Side-chain swaps in an antibody Fv directed at a RelE/ParE family toxin

The target was a type II toxin-antitoxin system toxin of the RelE/ParE family from Gemmatimonadota, possibly a single domain of the full protein.

Target sequence: MKQARFQIRYEPEVTGFIAKLAKVPQKQVERDFEKLAGRGLKARPPLTGHIEGPIWELRSKVAGYGLYRIFYYRDGAASFHAFYPYHKKDNRLPNRVRVEVLGRYEQLTGKKP

Starting Fv, heavy and light variable domains: VH: EVKLVESEGGLVQPGSSMKFSCTASGFDFDVYSMAWVRQVPGKGLEWVANIGNEADFTDYLDSLKSRFIISRDNAKNILYLQMSSLKSEDTATYYCARYKLSTYFAYWGQGTTLTVSS VL: DIVMTQSQKFMSTSVGDRVSVTCKASQNIRNYVAWYQQKPGQSPKALIYSASKRASGVPDRFTGSGSGTDFTLTINNVQSEDLAYFCQQYYSVPTTFGGGTKLEIK

Predicted starting complex, target first:
Amino acid sequence: MKQARFQIRYEPEVTGFIAKLAKVPQKQVERDFEKLAGRGLKARPPLTGHIEGPIWELRSKVAGYGLYRIFYYRDGAASFHAFYPYHKKDNRLPNRVRVEVLGRYEQLTGKKP
Amino acid sequence: EVKLVESEGGLVQPGSSMKFSCTASGFDFDVYSMAWVRQVPGKGLEWVANIGNEADFTDYLDSLKSRFIISRDNAKNILYLQMSSLKSEDTATYYCARYKLSTYFAYWGQGTTLTVSS
Amino acid sequence: DIVMTQSQKFMSTSVGDRVSVTCKASQNIRNYVAWYQQKPGQSPKALIYSASKRASGVPDRFTGSGSGTDFTLTINNVQSEDLAYFCQQYYSVPTTFGGGTKLEIK
Repeated sequence: MKQARFQIRYEPEVTGFIAKLAKVPQKQVERDFEKLAGRGLKARPPLTGHIEGPIWELRSKVAGYGLYRIFYYRDGAASFHAFYPYHKKDNRLPNRVRVEVLGRYEQLTGKKP
Repeated sequence: EVKLVESEGGLVQPGSSMKFSCTASGFDFDVYSMAWVRQVPGKGLEWVANIGNEADFTDYLDSLKSRFIISRDNAKNILYLQMSSLKSEDTATYYCARYKLSTYFAYWGQGTTLTVSS
Repeated sequence: DIVMTQSQKFMSTSVGDRVSVTCKASQNIRNYVAWYQQKPGQSPKALIYSASKRASGVPDRFTGSGSGTDFTLTINNVQSEDLAYFCQQYYSVPTTFGGGTKLEIK
């Protein structure tokens, strides 16, 4: 089956977050975004996870640094929009972060998740 | 270190075909989409084609899609550009390039020059 | 397709000067802009992405600014190796480049 490569657009806070990472986690996050672009809608755990409604996360687990989570949504037929970075050492998503992610989505799209 | 090395260029006549290769090292080649970008003398840079990491999609500049074929061999870490029915306006330096974050080209080969002239 | 226009093809300058290279997009592309430097006989090198963020290893004498349609690369303390500069939009497919601005160093 053929699919188009997905274009990925980044909010400034995502690109700024990635730029400040140490080299090892930065390379892993970059590699995982390339996997996301190539796999598109076929991307699945452990690379990605569903959060709520249209919102998904890209997961980059890096030994010694923990789990990097970058939230995204589908923004067109073959594009994703990465909009909220989060880094924590455990696998739980705090309710405050979920609320912030949902709020940021609504701010960017004008749509409720 | 990321390294991209294009095959030698050449001088060909209009209507000819040519195939460039680009050997990649220093990264997991089969994870990344790749591109060809050309630089026409006296003009700026022009994107030519993309190919997905598993060669599951290709995309081309509209004016070139009938004559150019991008392909890859992930076992050998080689990217290819097959060009047919070459015209004088295809005269350019061709670069193998890899995206960063699927956005801009952070990694470029040294370039290889194609000259199409009678 | 989105057209990127660099209105000045050539600019004269001297070592130590401050120069500004401009790029105009044919539509609003927010901050999805990169800048490249190219020296003679070399491939392009990325300087700036996201309109204003420096690529790894790029000296702080290079700064980018602008959003929407108008973008500027500012080069402080021009050096003899500073030759040509190109902008690129990556807002939409196909990605497109400006025609370039060449510095002529006295």

The site on the target comprised an N-terminal loop and strand (Lys2 to Glu11), helical residues between Pro12 and Ala19, a helical face from Gln26 to Gly38, and His81 on another strand. Residues were numbered sequentially along each chain, without an antibody numbering scheme. Antibody residues are marked heavy-chain or light-chain, and all others belong to the target.

All structures and binding outcomes were computed, and none was measured. Each mutant was made from the best design so far, called the template, and compared with it.

1. With light-chain N31H installed, the Fv was predicted to be a superior binder. The starting Fv could not be placed reliably on the target, so the contacts of the original asparagine in CDR-L1 were unknown. The histidine hydrogen-bonded to the backbone of Tyr10 and rested against Pro12. An imidazole offers both a polar edge and a flat face, which may have suited a spot where exposed backbone lay beside a proline ring. This mutant became the template.

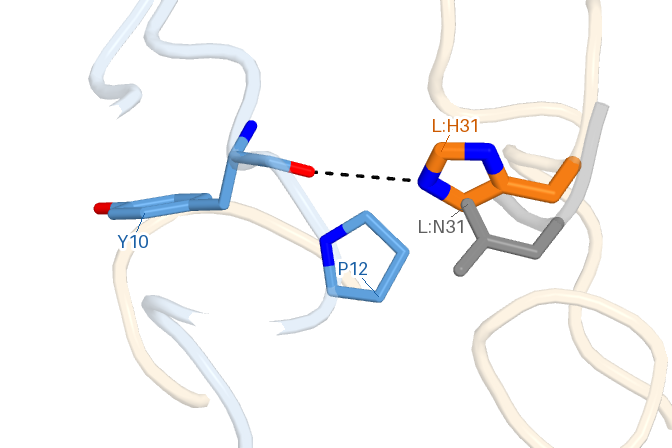
Light-chain N31H near target Tyr10 and Pro12, with the old side chain in gray, the new one in orange and target residues in blue. These views use one predicted model apiece and draw its polar contacts as dashes; only those that persist from model to model count as bonds in the text.

2. Following heavy-chain F57W, the modelled complex was more stable. The phenylalanine in CDR-H2 had lain against Arg5, and the tryptophan kept that contact while also reaching Gln3. The larger ring system probably covered more of the target's N-terminal loop, and its electron-rich face is a good partner for arginine. The swap was carried forward.

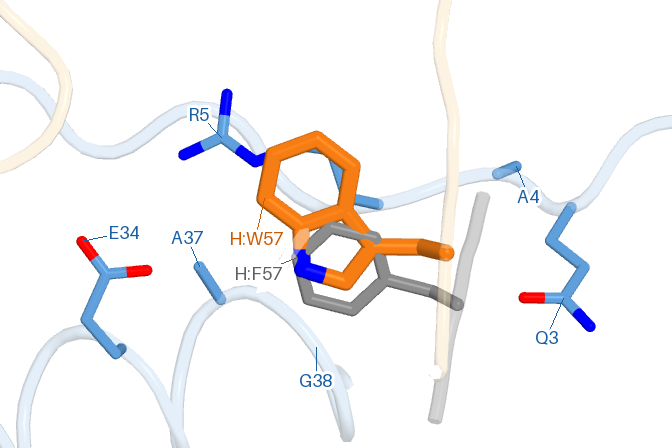
Heavy-chain F57W with target Gln3, Ala4, Arg5 and Glu34.

3. The predicted consequence of light-chain Y91E was weakened binding. The tyrosine in CDR-L3 had made backbone hydrogen bonds to Gln7 and Arg9 and had packed against Arg9. Glutamate preserved the backbone bonds but exchanged the packing for a salt bridge to the same arginine. The charge pair apparently did not make up for the lost ring, perhaps because charged groups are costly to withdraw from water. The template was unchanged.

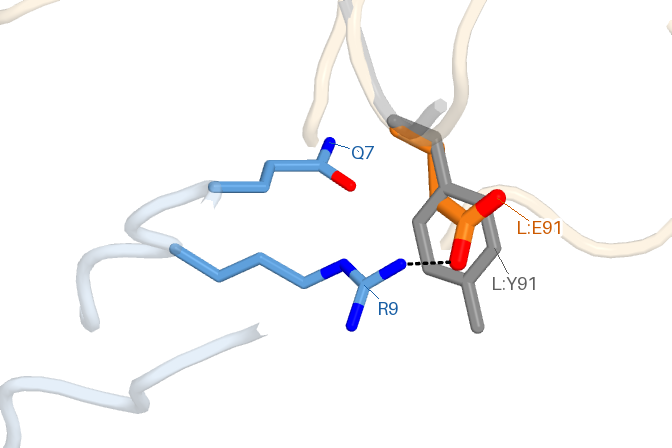
Light-chain Y91E with target Gln7 and Arg9.

4. With heavy-chain Y32W installed, the model indicated an inferior binder. The tyrosine in CDR-H1 had hydrogen-bonded to Glu30. Tryptophan gave up that bond and lay across Glu30, Arg31 and Glu34. Although it touched more of the helix, a bulky, mostly nonpolar ring may have been a poor fit for so highly charged a surface. The swap was discarded.

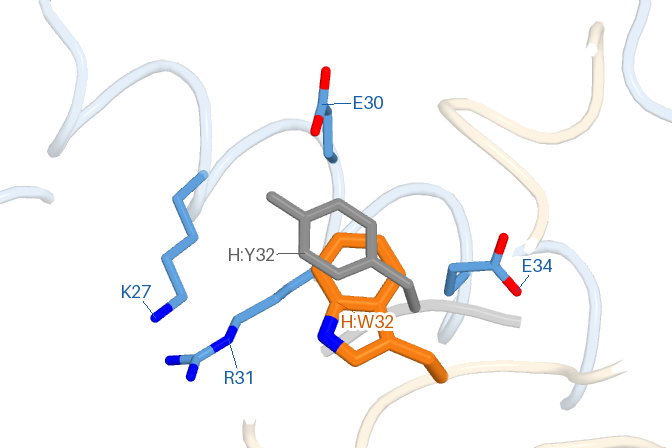
Heavy-chain Y32W with target Lys27, Glu30, Arg31 and Glu34.

5. Following heavy-chain L101P, the computed complex was much less stable. The leucine in CDR-H3 had nestled among Tyr10, Ile18, Glu30 and Phe33, and its backbone had hydrogen-bonded to Tyr10. Proline touched only Tyr10 and Glu30 and lacked the backbone bond, and the hydrogen bond from heavy-chain Ser102 to Glu34 also disappeared. Proline has no amide hydrogen and restricts the backbone, so it probably both underfilled this largely hydrophobic pocket and disturbed the loop. Leucine was retained.

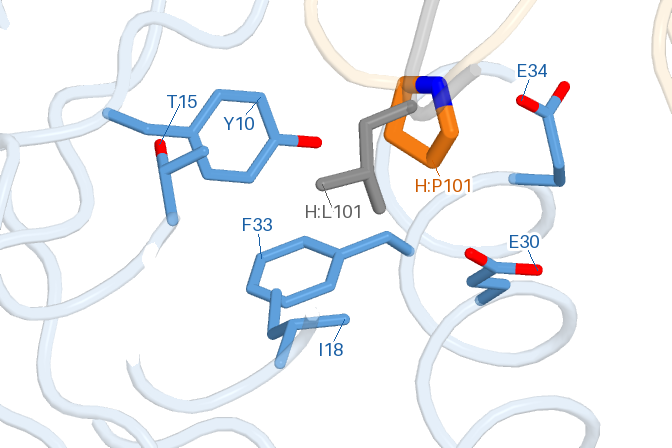
Heavy-chain L101P with target Tyr10, Ile18, Glu30, Phe33 and Glu34.

6. Light-chain Y32H resulted in strengthened binding in the prediction. Both the old tyrosine and the new histidine in CDR-L1 packed against Arg9, while the neighboring light-chain His31 gained a contact with Glu11. The smaller ring may have let the loop settle closer to the target, although the contacts changed too little to establish a cause. This mutant became the template.

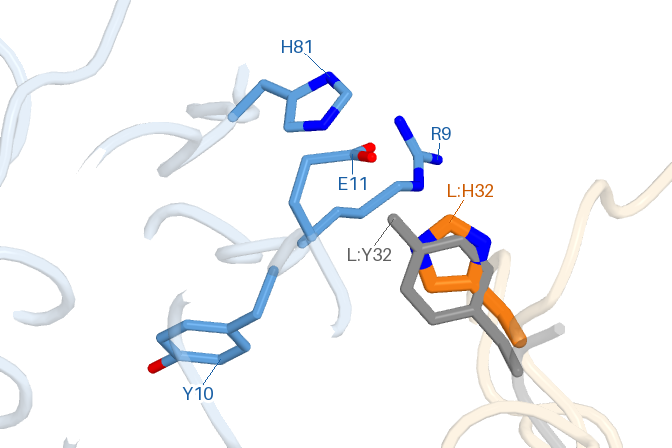
Light-chain Y32H with target Arg9, Tyr10, Glu11 and His81.

7. With light-chain Y91T installed, the Fv was expected to be a poorer binder. Threonine kept the backbone hydrogen bond to Arg9 and added a side-chain bond to it, but lost the backbone bond to Gln7 and the packing against Arg9. As with glutamate, a polar link had replaced the ring contact, suggesting that this position was better served by a broad surface against the arginine. Tyrosine stayed.

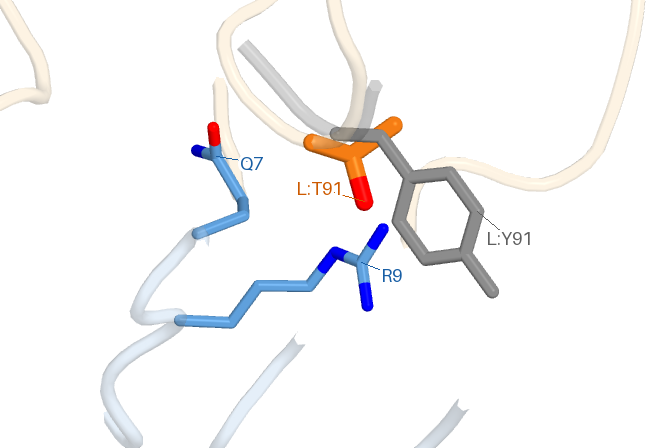
Light-chain Y91T with target Gln7 and Arg9.

8. Following heavy-chain Y32F, the complex was predicted to be about equally stable. The tyrosine had both touched and hydrogen-bonded to Glu30, whereas phenylalanine leaned on Glu34. Light-chain His31 also lost its contact with Glu11. Since the hydroxyl could be removed at little cost, the earlier penalty for tryptophan more likely reflected its bulk than the missing hydrogen bond. The template was kept.

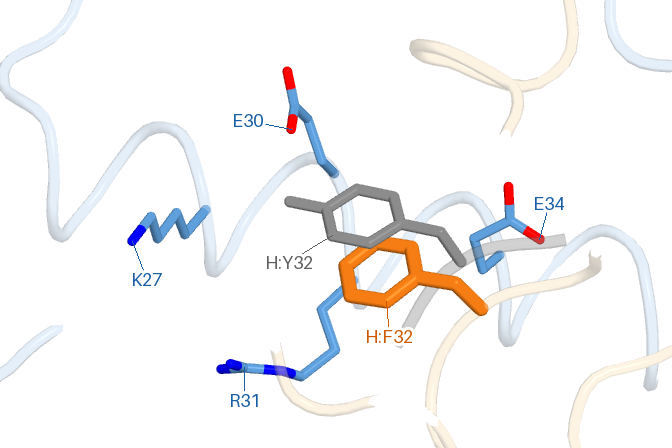
Heavy-chain Y32F with target Lys27, Glu30, Arg31 and Glu34.

9. The computed consequence of heavy-chain L101Y was greatly weakened binding. Tyrosine preserved leucine's backbone bond to Tyr10 and its contacts with Tyr10, Ile18 and Glu30. It reached Thr15 and Ala19 but no longer met Phe33, and the salt bridge between heavy-chain Lys100 and Glu30 was lost. The long, rigid ring seemed to extend toward the adjacent helix instead of seating where leucine had. The swap was not adopted.

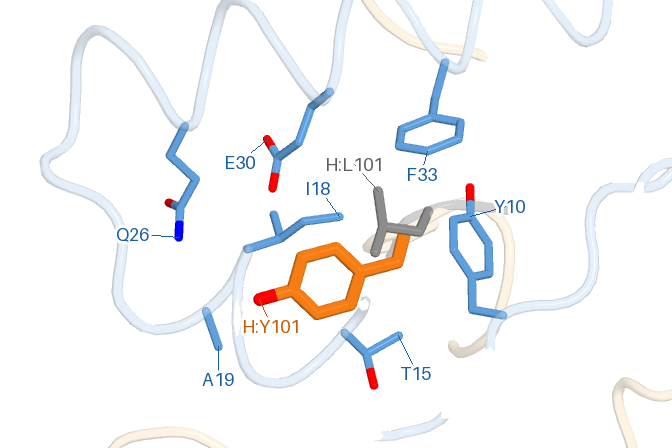
Heavy-chain L101Y with target Tyr10, Thr15, Ile18, Ala19, Glu30 and Phe33.

10. With heavy-chain L101F installed, the Fv was modelled as a far inferior binder. Phenylalanine reproduced leucine's contacts, including the backbone bond, except for that with Phe33. So small a difference did not fully explain so large a drop. However, proline, tyrosine and phenylalanine had all failed to reach Phe33, which suggested that the pocket required leucine's branched shape as well as its hydrophobicity. The template stood.

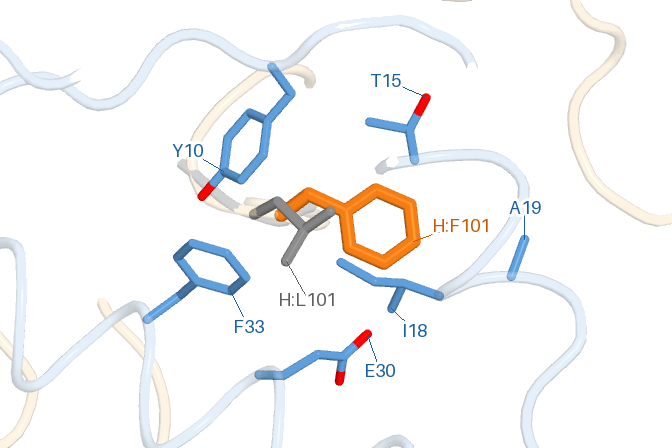
Heavy-chain L101F with target Tyr10, Ile18, Glu30 and Phe33.

11. Following light-chain K53R, the predicted complex was more stable. The lysine in CDR-L2 had touched Pro12 and Gly16, and arginine lay further along the helix, over Gly16 and Ala19. Its flat guanidinium group may have suited the surface left open by these small residues. CDR-H3 contacts shifted as well: heavy-chain Leu101 traded its packing with Tyr10, Ile18 and Glu30 for Glu34 and Ala37, and heavy-chain Ser102 gained a hydrogen bond to Arg5. The benefit therefore may not have been purely local. This mutant became the template.

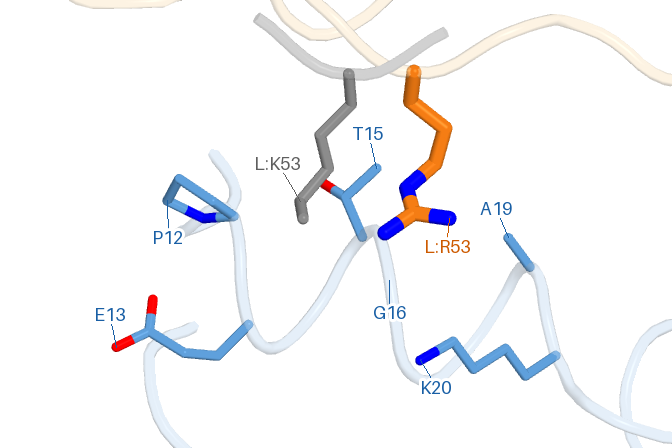
Light-chain K53R with target Pro12, Thr15, Gly16 and Ala19.

12. Heavy-chain Y32N left predicted binding essentially preserved. In this template the tyrosine only grazed Lys27, Glu30 and Glu34, and asparagine only grazed Glu34. Heavy-chain Leu101 lost its contact with Ala37, and heavy-chain Ser102 lost its packing and hydrogen bond with Ile8, without evident cost. The position appeared not to need an aromatic ring, but the swap offered no advantage and was dropped.

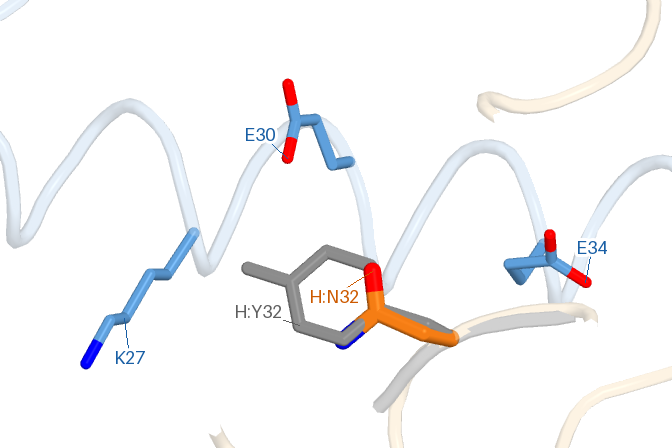
Heavy-chain Y32N with target Lys27, Glu30 and Glu34.

13. With heavy-chain D30S installed, the Fv was computed to be an inferior binder. The aspartate in CDR-H1 had formed a salt bridge with Arg31, which the neutral serine scarcely reached. Heavy-chain Leu101 moved from Glu34 and Ala37 back to Tyr10 and Ile18, and heavy-chain Ser102 lost its bond to the Ile8 backbone. Removing a negative charge beside Arg31 was a plausible cause, though it could not be separated from these shifts. Aspartate was retained.

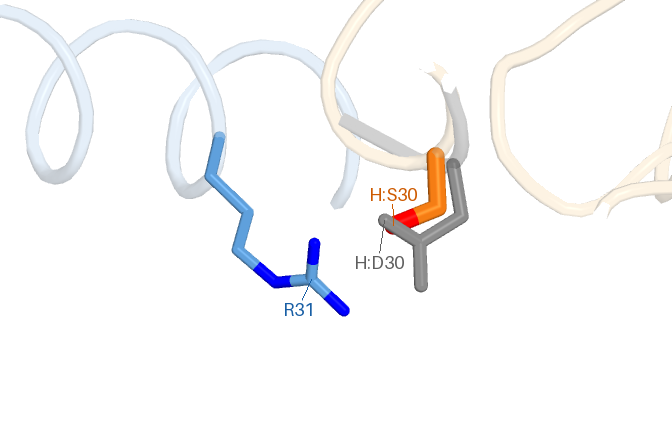
Heavy-chain D30S with target Arg31.

14. Following heavy-chain S102A, the modelled complex was less stable. The serine in CDR-H3 had hydrogen-bonded to Arg5 and to the backbone of Ile8. Alanine still touched Ile8 and made a backbone bond to Glu34, but had no hydroxyl for the original bonds. Heavy-chain Leu101 regained Ile18 and Glu30, and light-chain His32 bonded to the Tyr10 backbone. Against this, heavy-chain Asp30 lost its bridge to Arg31, and heavy-chain Ser33 and Asn53 lost contacts with Glu34. A methyl group probably offered too little surface to offset the missing polar bonds, and the template was unchanged.

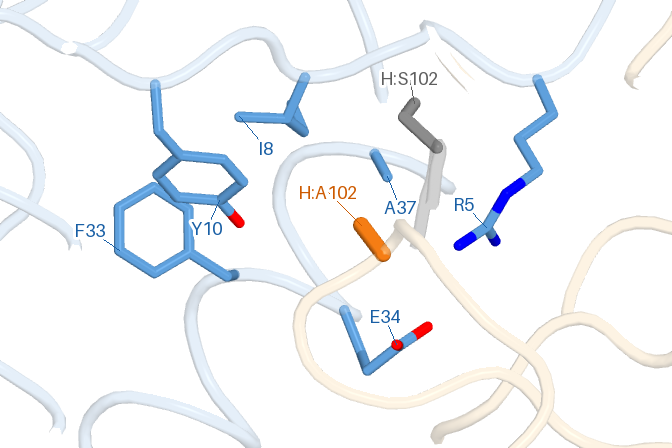
Heavy-chain S102A, with the old binder laid onto the new pose, near target Arg5, Ile8, Tyr10 and Glu34.

15. The expected consequence of heavy-chain V31A was roughly preserved binding. The valine in CDR-H1 had rested against Lys27 and Arg31, whereas alanine only brushed Arg31 and Glu34. Heavy-chain Leu101 returned from Glu34 and Ala37 to Tyr10, Ile18 and Glu30, and heavy-chain Asn53 lost its contact with Glu34. Either the valine contributed little or the rearrangement compensated for it. The swap was not carried forward.

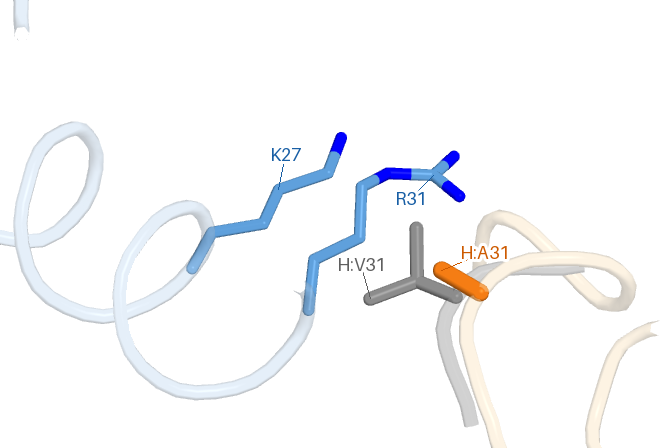
Heavy-chain V31A with target Lys27 and Arg31.

16. With heavy-chain Y99L + S102L installed, the Fv was predicted to be a superior binder. Within CDR-H3, heavy-chain Tyr99 had only skimmed Arg5 and Glu34, and its replacement made no consistent target contact. The leucine at position 102 gave up serine's interactions with Arg5 and Ile8 and settled against Glu34 and Ala37. Heavy-chain Leu101 left those same residues for Tyr10, Ile18 and Glu30, so the adjacent leucines now covered both patches. This fuller packing may have outweighed the lost polar bonds, including the bridge from heavy-chain Asp30 to Arg31. Neither swap was tested alone, so the gain belonged to the pair, and both entered the template.

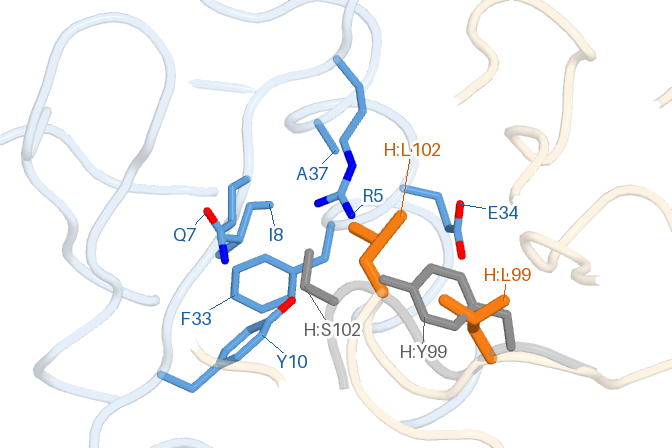
Heavy-chain Y99L + S102L with target Arg5, Ile8, Tyr10, Phe33, Glu34 and Ala37.

17. Following light-chain V93F, the computed complex was about as stable as before. Valine and phenylalanine alike made only glancing contact with Gln7. This CDR-L3 position evidently lay at the rim of the interface, where the larger side chain found nothing further to engage. The template was kept.

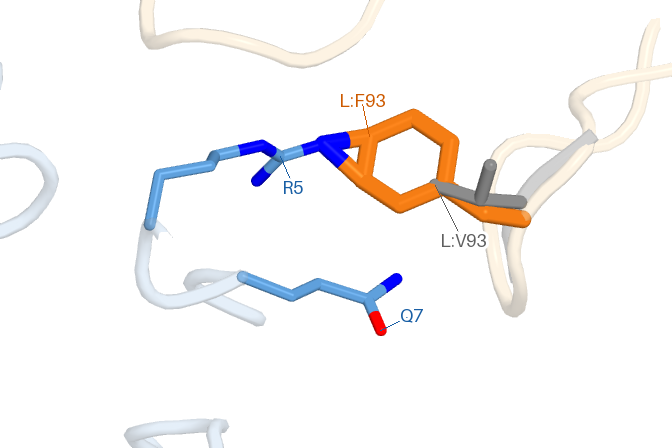
Light-chain V93F with target Arg5 and Gln7.

18. Heavy-chain L102E led to weakened binding in the model. Leucine had lain against Glu34 and Ala37. Glutamate touched Arg5 and formed a salt bridge with it, but left Ala37 and brought its negative charge close to Glu34. Heavy-chain Leu101 lost its backbone bond to Tyr10 and its contact with Ile18. The bridge from heavy-chain Asp30 to Arg31 returned and light-chain Tyr90 gained a backbone bond to Gln7, but charge repulsion and the loosened pocket probably outweighed these gains. Leucine was retained.

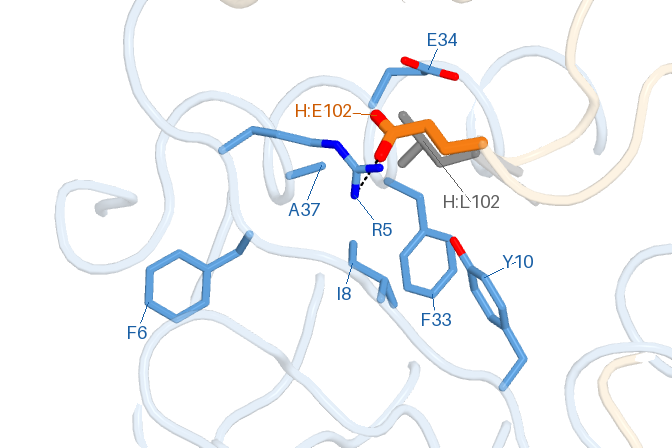
Heavy-chain L102E with target Arg5, Tyr10, Glu34 and Ala37.

The best design overall was mutant 16, carrying heavy-chain F57W + Y99L + S102L and light-chain N31H + Y32H + K53R. It was predicted to bind far better than the starting Fv, and its interface was modelled with confidence.

Final Fv: VH: EVKLVESEGGLVQPGSSMKFSCTASGFDFDVYSMAWVRQVPGKGLEWVANIGNEADWTDYLDSLKSRFIISRDNAKNILYLQMSSLKSEDTATYYCARLKLLTYFAYWGQGTTLTVSS VL: DIVMTQSQKFMSTSVGDRVSVTCKASQNIRHHVAWYQQKPGQSPKALIYSASRRASGVPDRFTGSGSGTDFTLTINNVQSEDLAYFCQQYYSVPTTFGGGTKLEIK

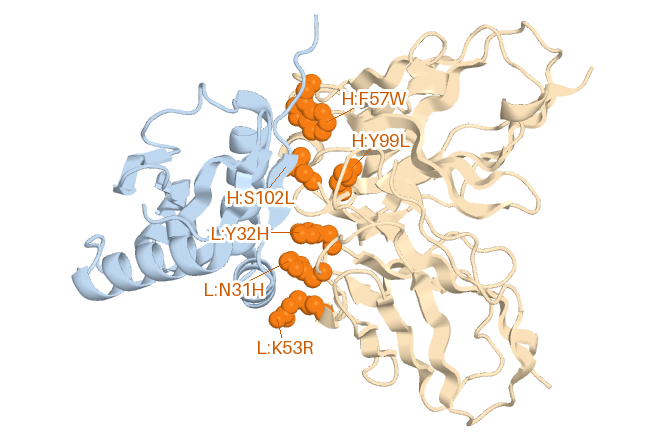
The whole final complex, with the target in pale blue, the binder in pale orange and side chains that differ from the start as orange spheres.

The predictions favored an interface centered on heavy-chain Leu101, seated among Tyr10, Ile18, Glu30 and Phe33 with its backbone bonded to Tyr10. Beside it they favored heavy-chain Leu102 against Glu34 and Ala37, introduced together with heavy-chain Leu99. Along the target's N-terminal stretch they preferred rings: heavy-chain Trp57 at Arg5, light-chain Tyr91 and His32 at Arg9, and light-chain His31 at Pro12 and the Tyr10 backbone. Arginine was preferred to lysine at light-chain position 53, over Gly16.

Salt bridges surrounded this core in the final model, joining heavy-chain Asp28 to Lys27, heavy-chain Asp59 to Arg5, heavy-chain Lys100 to Glu30 and light-chain Arg30 to Glu11, although none of these positions was varied. Aspartate was favored over serine at heavy-chain position 30, even though its bridge was absent from the final model. Heavy-chain position 31 tolerated alanine, heavy-chain position 32 phenylalanine or asparagine, and light-chain position 93 phenylalanine.

The predictions argued most strongly against proline, tyrosine or phenylalanine at heavy-chain position 101. They also disfavored alanine or glutamate at heavy-chain position 102, tryptophan at heavy-chain position 32, and glutamate or threonine at light-chain position 91. Where a swap traded well-fitted packing for a new salt bridge to a target arginine, the predictions favored the packing.